# Designing a minibinder for cytochrome b-c1 complex subunit 7

The binder covers a mostly helical surface, rich in aromatic side chains, on an arthropod cytochrome b-c1 complex subunit 7. It has 87 residues and initially meets the target through its second and third helices.

Target sequence: MAFRQFVQKYVATKGVKRWFFNRMAYNQYGLYRDDLFYETPEVQEAVRRLPQEIQDARVYRIQRAFQLSISQSVLPKEEWTKFEDDLSNHYLQPYIDEVKREKKEKDLWAKMH

Starting binder: SYEARKARIRRRQEAQLAEILAEFRGRGHEFTDEMMAGIQLFIDFVVKEAANSMNPAYSEREFDEIMAELGGMLRDFVRDFLARAAQ

In silico complex, binder last:
Amino acid sequence: MAFRQFVQKYVATKGVKRWFFNRMAYNQYGLYRDDLFYETPEVQEAVRRLPQEIQDARVYRIQRAFQLSISQSVLPKEEWTKFEDDLSNHYLQPYIDEVKREKKEKDLWAKMH
Amino acid sequence: SYEARKARIRRRQEAQLAEILAEFRGRGHEFTDEMMAGIQLFIDFVVKEAANSMNPAYSEREFDEIMAELGGMLRDFVRDFLARAAQ
């Protein structure tokens, strides 16, 4: 469908991405967008595949954000996640995409046998 | 829950879309089925992204403010989409 590519490009513009970044407020807790995925089995597997240093950093950020949320506070503003840093650090998405692709291939192969 | 947040956001976006379409139809614009499918694809993205990123403990005021902003984004998208579809 010709309009699918237009829509995909439209939602990928920096303006749209910046709006979500600024409005959803996760940056005030020091989080990246990819820290926020709901932990389905596919997301759990993607996390397992991450380099250990990235897994450890992710755990730290999530634990810190949880403590901030409990105390109804945010990080000092200078520690907030920056838009450009978040945009360049969609670290989990490629692993999620690969896990989903592998499951699709595995299901197709199982159906053939 | 995530599915409840998605459903709530979607209901509000569909209401906003109805108002926006009426506005543009009043200006003489027409929307084909293909164009409506494109608009729905945009709404699908916005609903999923907002439900995934929104603080689960949002207040009703925060929700209304977010939806007003998403409604503006939807209006801007429909305007830009009409321009693209005319090419």

All structures and mutation effects here come from computational prediction, not measurement. Each design mutates the incumbent, the best binder so far, and its mutations carry forward only if it takes that place.

## 1. D80L

Binder Asp80 lies against target Tyr10 and hydrogen-bonds to it. Does D80L make the predicted association less stable?

Yes, far less stable. The model cannot place this variant reliably. Leucine cannot form that hydrogen bond, which may explain the loss.

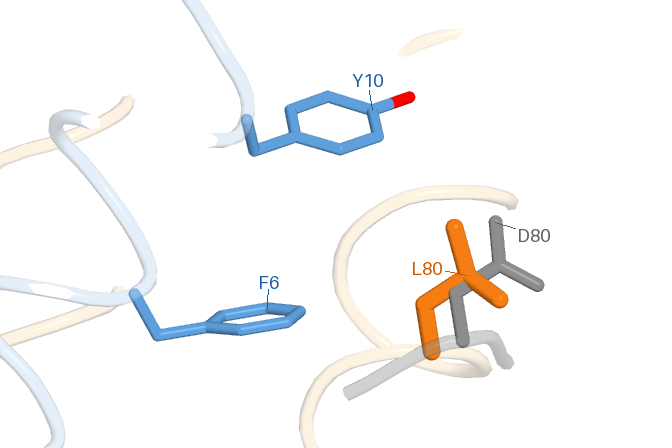
D80L beside target Phe6 and Tyr10, with the old side chain gray, the new one orange and target residues blue. These views use one predicted model apiece and draw its polar contacts as dashes; the description keeps to bonds found in a majority of the models.

## 2. D76I

Binder Asp76 only grazes target Tyr10. Is the D76I variant predicted to retain less affinity than the incumbent?

No, about the same. Isoleucine also just brushes Tyr10, apparently too peripheral to benefit from being hydrophobic.

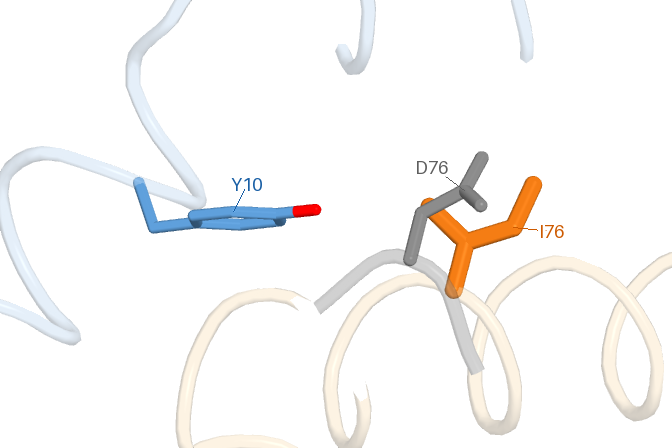
D76I near target Tyr10.

## 3. N52Y

Binder Asn52 has no consistent target partner. Would N52Y disrupt modelled binding?

No, binding looks undisturbed. The tyrosine reaches target Phe37, but this aromatic contact brings no clear gain.

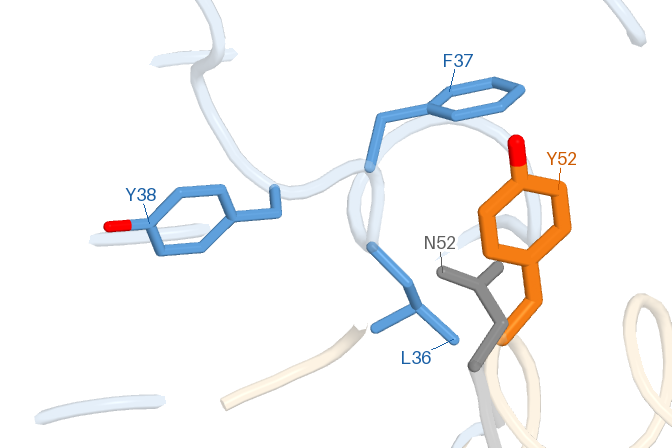
N52Y with target Leu36, Phe37 and Tyr38.

## 4. E62R

Binder Glu62 sits at the fringe of target Arg23. Is E62R likely to harm predicted binding?

No, it is likely neutral. The arginine skims target Arg23 and Ala25, perhaps too loosely for the charge reversal to matter.

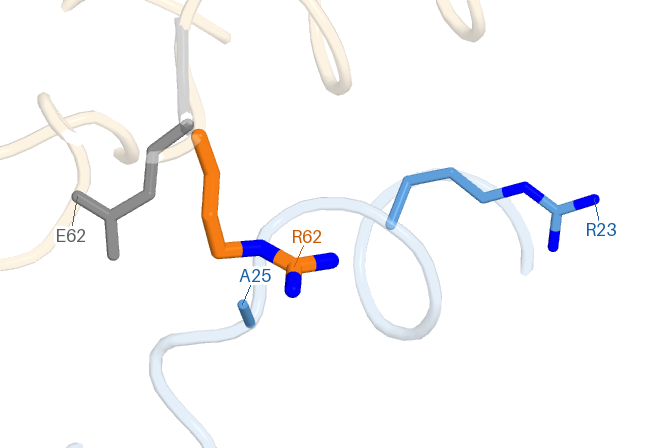
E62R near target Arg23 and Ala25, with the old binder overlaid on the new pose.

## 5. E34L

Binder Glu34 rests against target Phe3. What is the computed verdict on E34L?

Detrimental. Leucine still meets Phe3, so the contacts leave the decline unexplained.

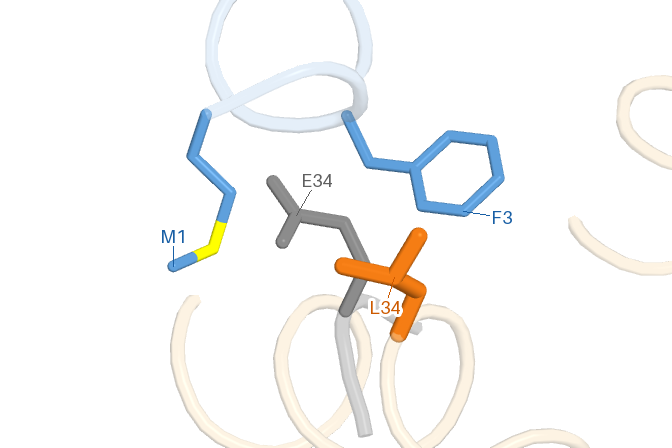
E34L with target Met1 and Phe3.

## 6. E65W

Binder Glu65 has only glancing contact with target Arg23. Does E65W make the modelled association less stable?

Yes, much less stable, and no trustworthy pose emerges. Possibly the bulky indole fits poorly, or the negative charge near Arg23 is missed.

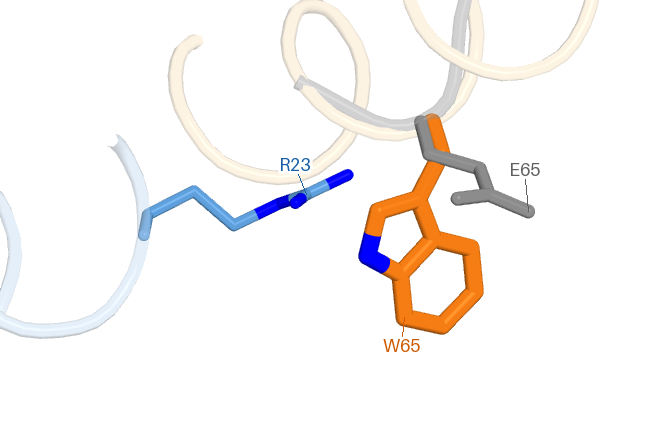
E65W near target Arg23, with the variant overlaid on the earlier design's pose.

## 7. E69D + L70A

Binder Glu69 lies against target Trp19 and Arg23, hydrogen-bonding to the first and forming a salt bridge with the second. Binder Leu70 contacts target Trp19 and Phe20. Is E69D + L70A expected to retain less affinity than the incumbent?

Yes, it retains less. Aspartate keeps the salt bridge but loses the hydrogen bond, while alanine scarcely reaches Trp19 and leaves Phe20. Either shortened side chain could be responsible.

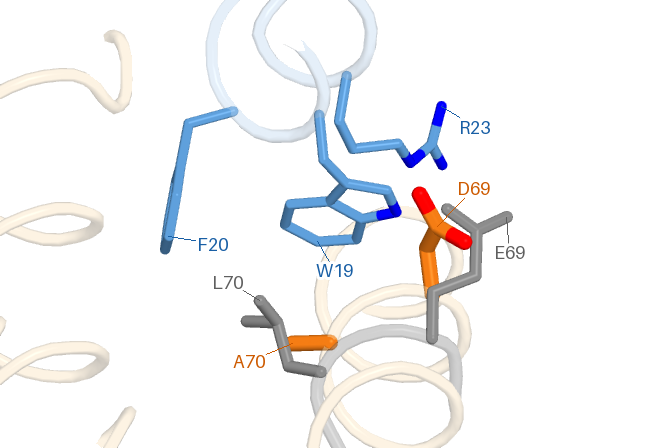
E69D + L70A with target Trp19, Phe20 and Arg23.

## 8. F81H

Binder Phe81 nestles against target Phe3 and Phe6. Would F81H disrupt predicted binding?

No, binding looks much the same. Histidine keeps only Phe6, and binder Met35 and Ala85 also let go of Phe3. New contacts elsewhere, with target Val16, Phe20 and Met24, may compensate.

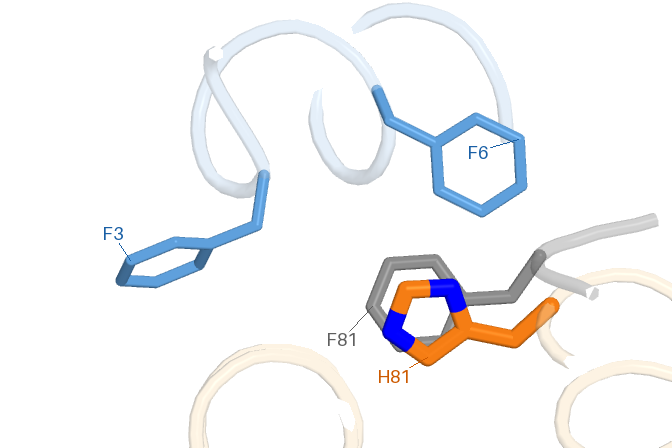
F81H with target Phe3 and Phe6.

## 9. I66T

Binder Ile66 leans on target Arg23. Is I66T likely to harm modelled binding?

No, it is likely neutral. Threonine keeps the contact and adds a hydrogen bond to Arg23, perhaps offsetting its smaller hydrophobic surface.

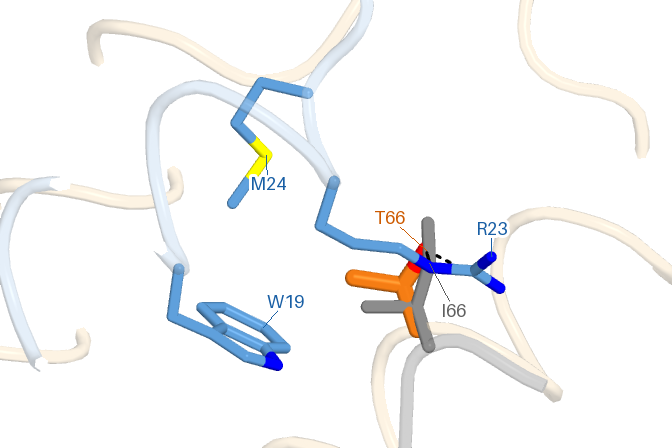
I66T with target Trp19, Arg23 and Met24.

## 10. E69W

Binder Glu69 bridges target Trp19 and Arg23 with its hydrogen bond and salt bridge. What is the computed verdict on E69W?

Detrimental, with the binder's placement left uncertain. Tryptophan removes the carboxylate and adds bulk. Together with design 7, this suggests that glutamate's charge and reach both suit the site.

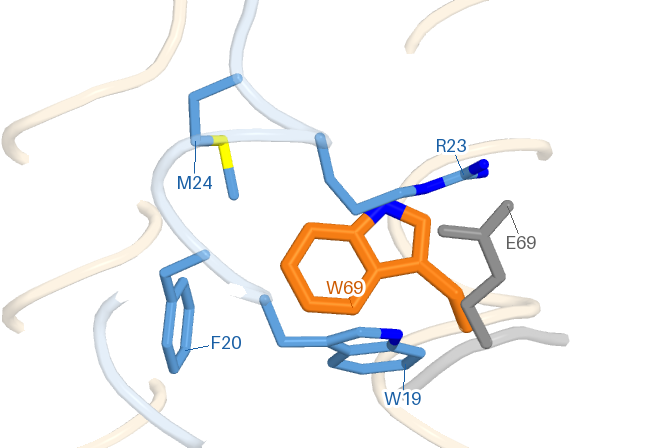
E69W with target Trp19, Phe20, Arg23 and Met24.

## 11. M54S

Binder Met54, in a loop, makes no lasting target contact. Does M54S make the predicted association less stable?

No, stability is about the same. Serine lightly brushes target Met24, and there was apparently little to lose.

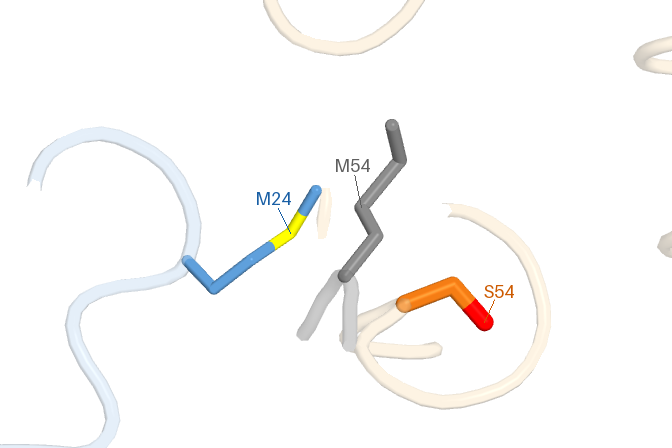
M54S near target Met24.

## 12. F45W + N52G

Binder Phe45 contacts target Val11, while binder Asn52 has no regular partner. Is F45W + N52G predicted to retain less affinity than the incumbent?

No, about the same. Tryptophan spreads across target Val11, Val16 and Phe20, and glycine grazes target Leu36. Glycine tends to destabilize helices and could mask a gain, but the two effects cannot be separated.

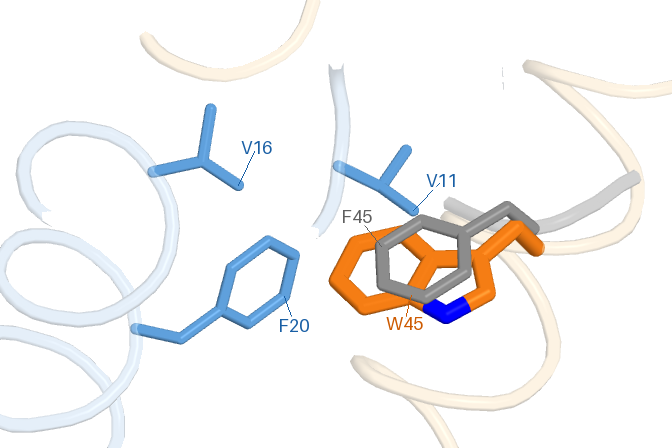
F45W with target Val11, Val16 and Phe20.

## 13. F77Y

Binder Phe77 sits against target Phe6, Val7 and Tyr10. Would F77Y disrupt modelled binding?

No, it enhances binding, and this design becomes the incumbent. Tyrosine keeps the same partners, so the hydroxyl's role is unclear. The gain may arise farther away: binder Asn52 now meets target Phe37 and hydrogen-bonds to the backbone of target Tyr38, which binder Tyr2 also touches.

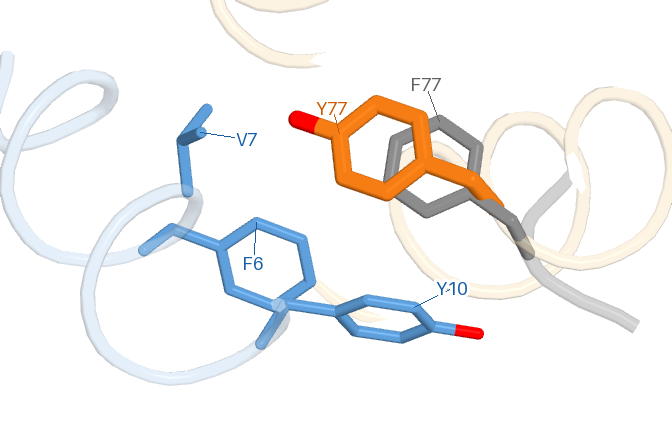
F77Y with target Phe6, Val7 and Tyr10.

## 14. F42Y + F63Y

Binder Phe42 contacts target Tyr10 and Val11, whereas binder Phe63 has no stable target contact. Is F42Y + F63Y likely to harm predicted binding?

Yes, it is likely harmful. Tyr42 keeps both partners and Tyr63 gains none. Either hydroxyl might sit poorly in nonpolar surroundings, but the contacts do not settle the cause.

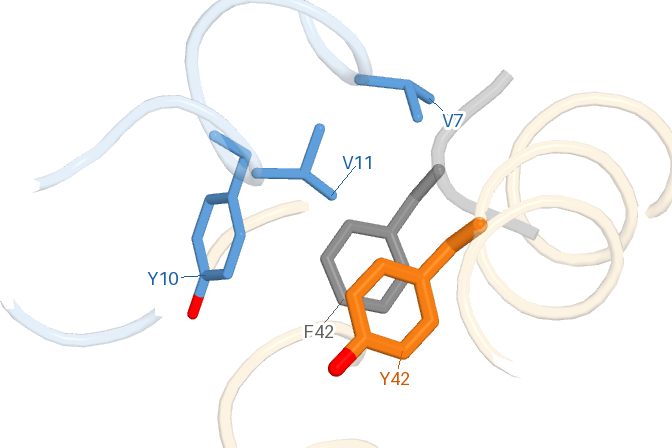
F42Y with target Val7, Tyr10 and Val11.

## 15. N52I

In the incumbent, binder Asn52 touches target Phe37 and hydrogen-bonds to the backbone of target Tyr38. What is the computed verdict on N52I?

Beneficial, making this the new incumbent. Isoleucine gives up the hydrogen bond but fits against target Arg33, Leu36 and Phe37. A branched hydrophobic side chain may fill this patch better than tyrosine or glycine, although those were tested before F77Y.

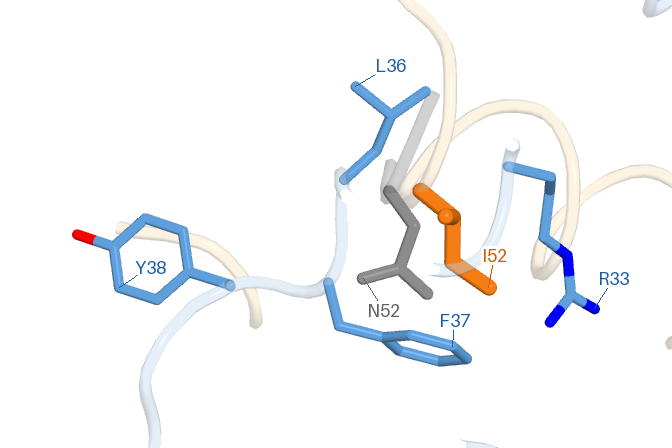
N52I with target Arg33, Leu36, Phe37 and Tyr38.

## 16. F45Y + R84Y

Binder Phe45 now touches target Val11, Ala12, Val16 and Lys17, and binder Arg84 lies against target Phe6. Does F45Y + R84Y make the predicted association less stable?

No, it becomes more stable, and both mutations join the incumbent. Tyr45 keeps its partners except Ala12, while Tyr84 reaches target Phe3 as well as Phe6. Added aromatic packing is a plausible reason, but neither mutation is tested alone.

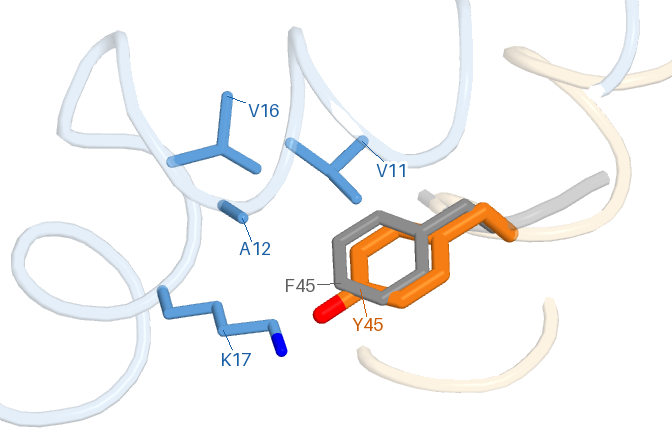
F45Y with target Val11, Ala12, Val16 and Lys17.

## 17. E34D + Y58K

Binder Glu34 contacts target Phe3, and binder Tyr58, in a loop, skims target Arg23 and Met24. Is E34D + Y58K expected to retain less affinity than the incumbent?

No, about the same. Aspartate keeps the Phe3 contact and, unlike the earlier leucine, the negative charge. Lysine brings a positive charge near Arg23, with no evident net penalty for the pair.

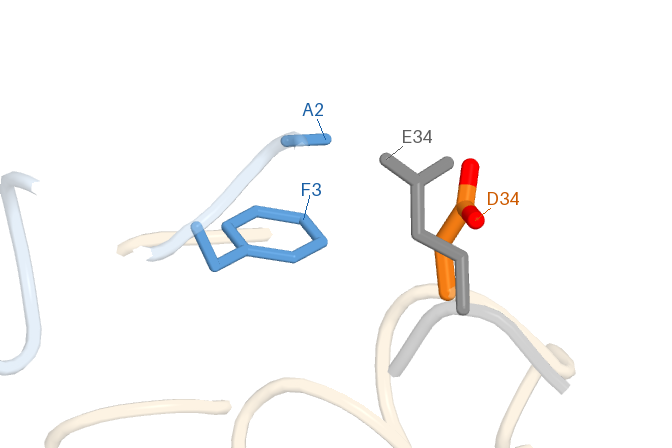
E34D with target Ala2 and Phe3.

## 18. S53Y

Binder Ser53 tucks against target Met24 and Tyr26. Would S53Y disrupt modelled binding?

Yes, binding is weakened. Tyrosine keeps those partners and adds target Phe20, Arg33 and Leu36, while binder Met54 loses target Met24. The large ring may crowd a space suited to a small residue.

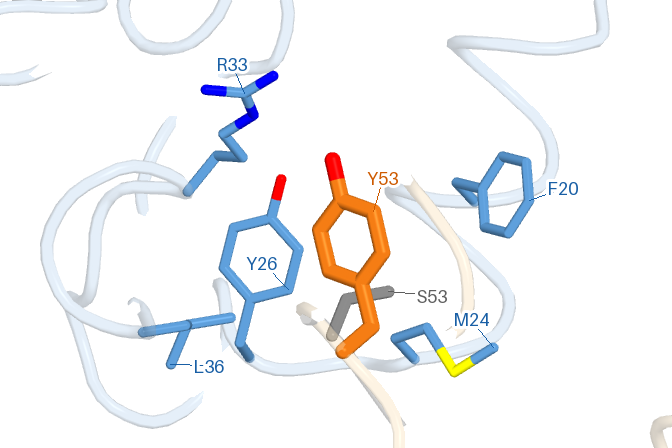
S53Y with target Phe20, Met24, Tyr26, Arg33 and Leu36.

## 19. F81L

Binder Phe81 contacts target Phe3 and Phe6. Is F81L likely to harm predicted binding?

No, it is likely neutral. Leucine reaches both rings, suggesting that this position need not be aromatic.

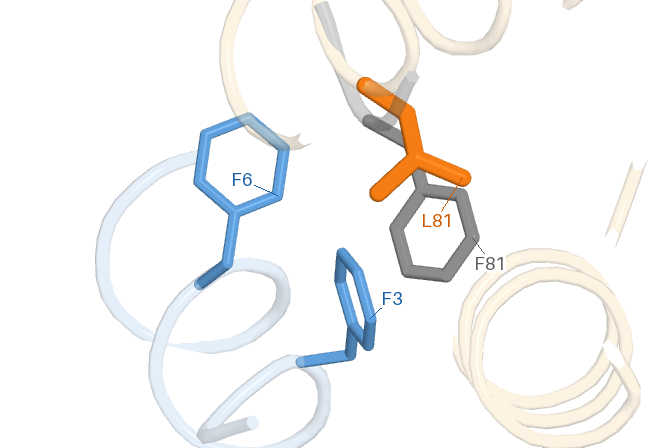
F81L with target Phe3 and Phe6.

## What this target wants from a binder

Design 16 is the overall best, carrying F45Y + N52I + F77Y + R84Y. Its modelled interface is confident, and it is predicted to bind far better than the starting binder.

Final binder: SYEARKARIRRRQEAQLAEILAEFRGRGHEFTDEMMAGIQLFIDYVVKEAAISMNPAYSEREFDEIMAELGGMLRDYVRDFLAYAAQ

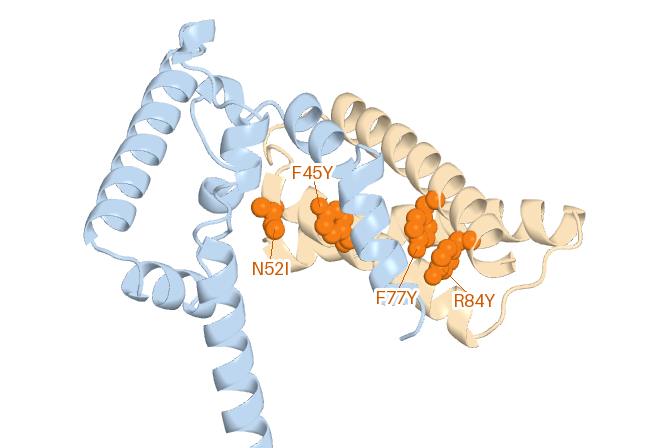
The final complex, with the target pale blue, the binder pale orange and side chains that differ from the start as orange spheres.

The predictions favor broad hydrophobic and aromatic coverage. Binder Tyr77, Phe81 and Tyr84 cover the target's cluster of Phe3, Phe6, Val7 and Tyr10, with position 81 also accepting leucine or histidine. Binder Phe42 and Tyr45 meet target Val11, binder Leu70 lies against target Trp19 and Phe20, and binder Ile52 suits the target patch of Arg33, Leu36 and Phe37.

They also favor keeping key acidic residues: binder Asp80 for its hydrogen bond to target Tyr10, and binder Glu69 for target Trp19 and Arg23. Binder positions 34 and 65 fare better with an acid than with the hydrophobic replacements tried, and position 53 fares better small.

On these predictions, avoid trading those acids for hydrophobic side chains, shortening binder positions 69 and 70 together, or adding hydroxyls at 42 and 63 together. Avoid adding bulk merely to touch more of the target, since extra contacts can accompany weaker predicted binding.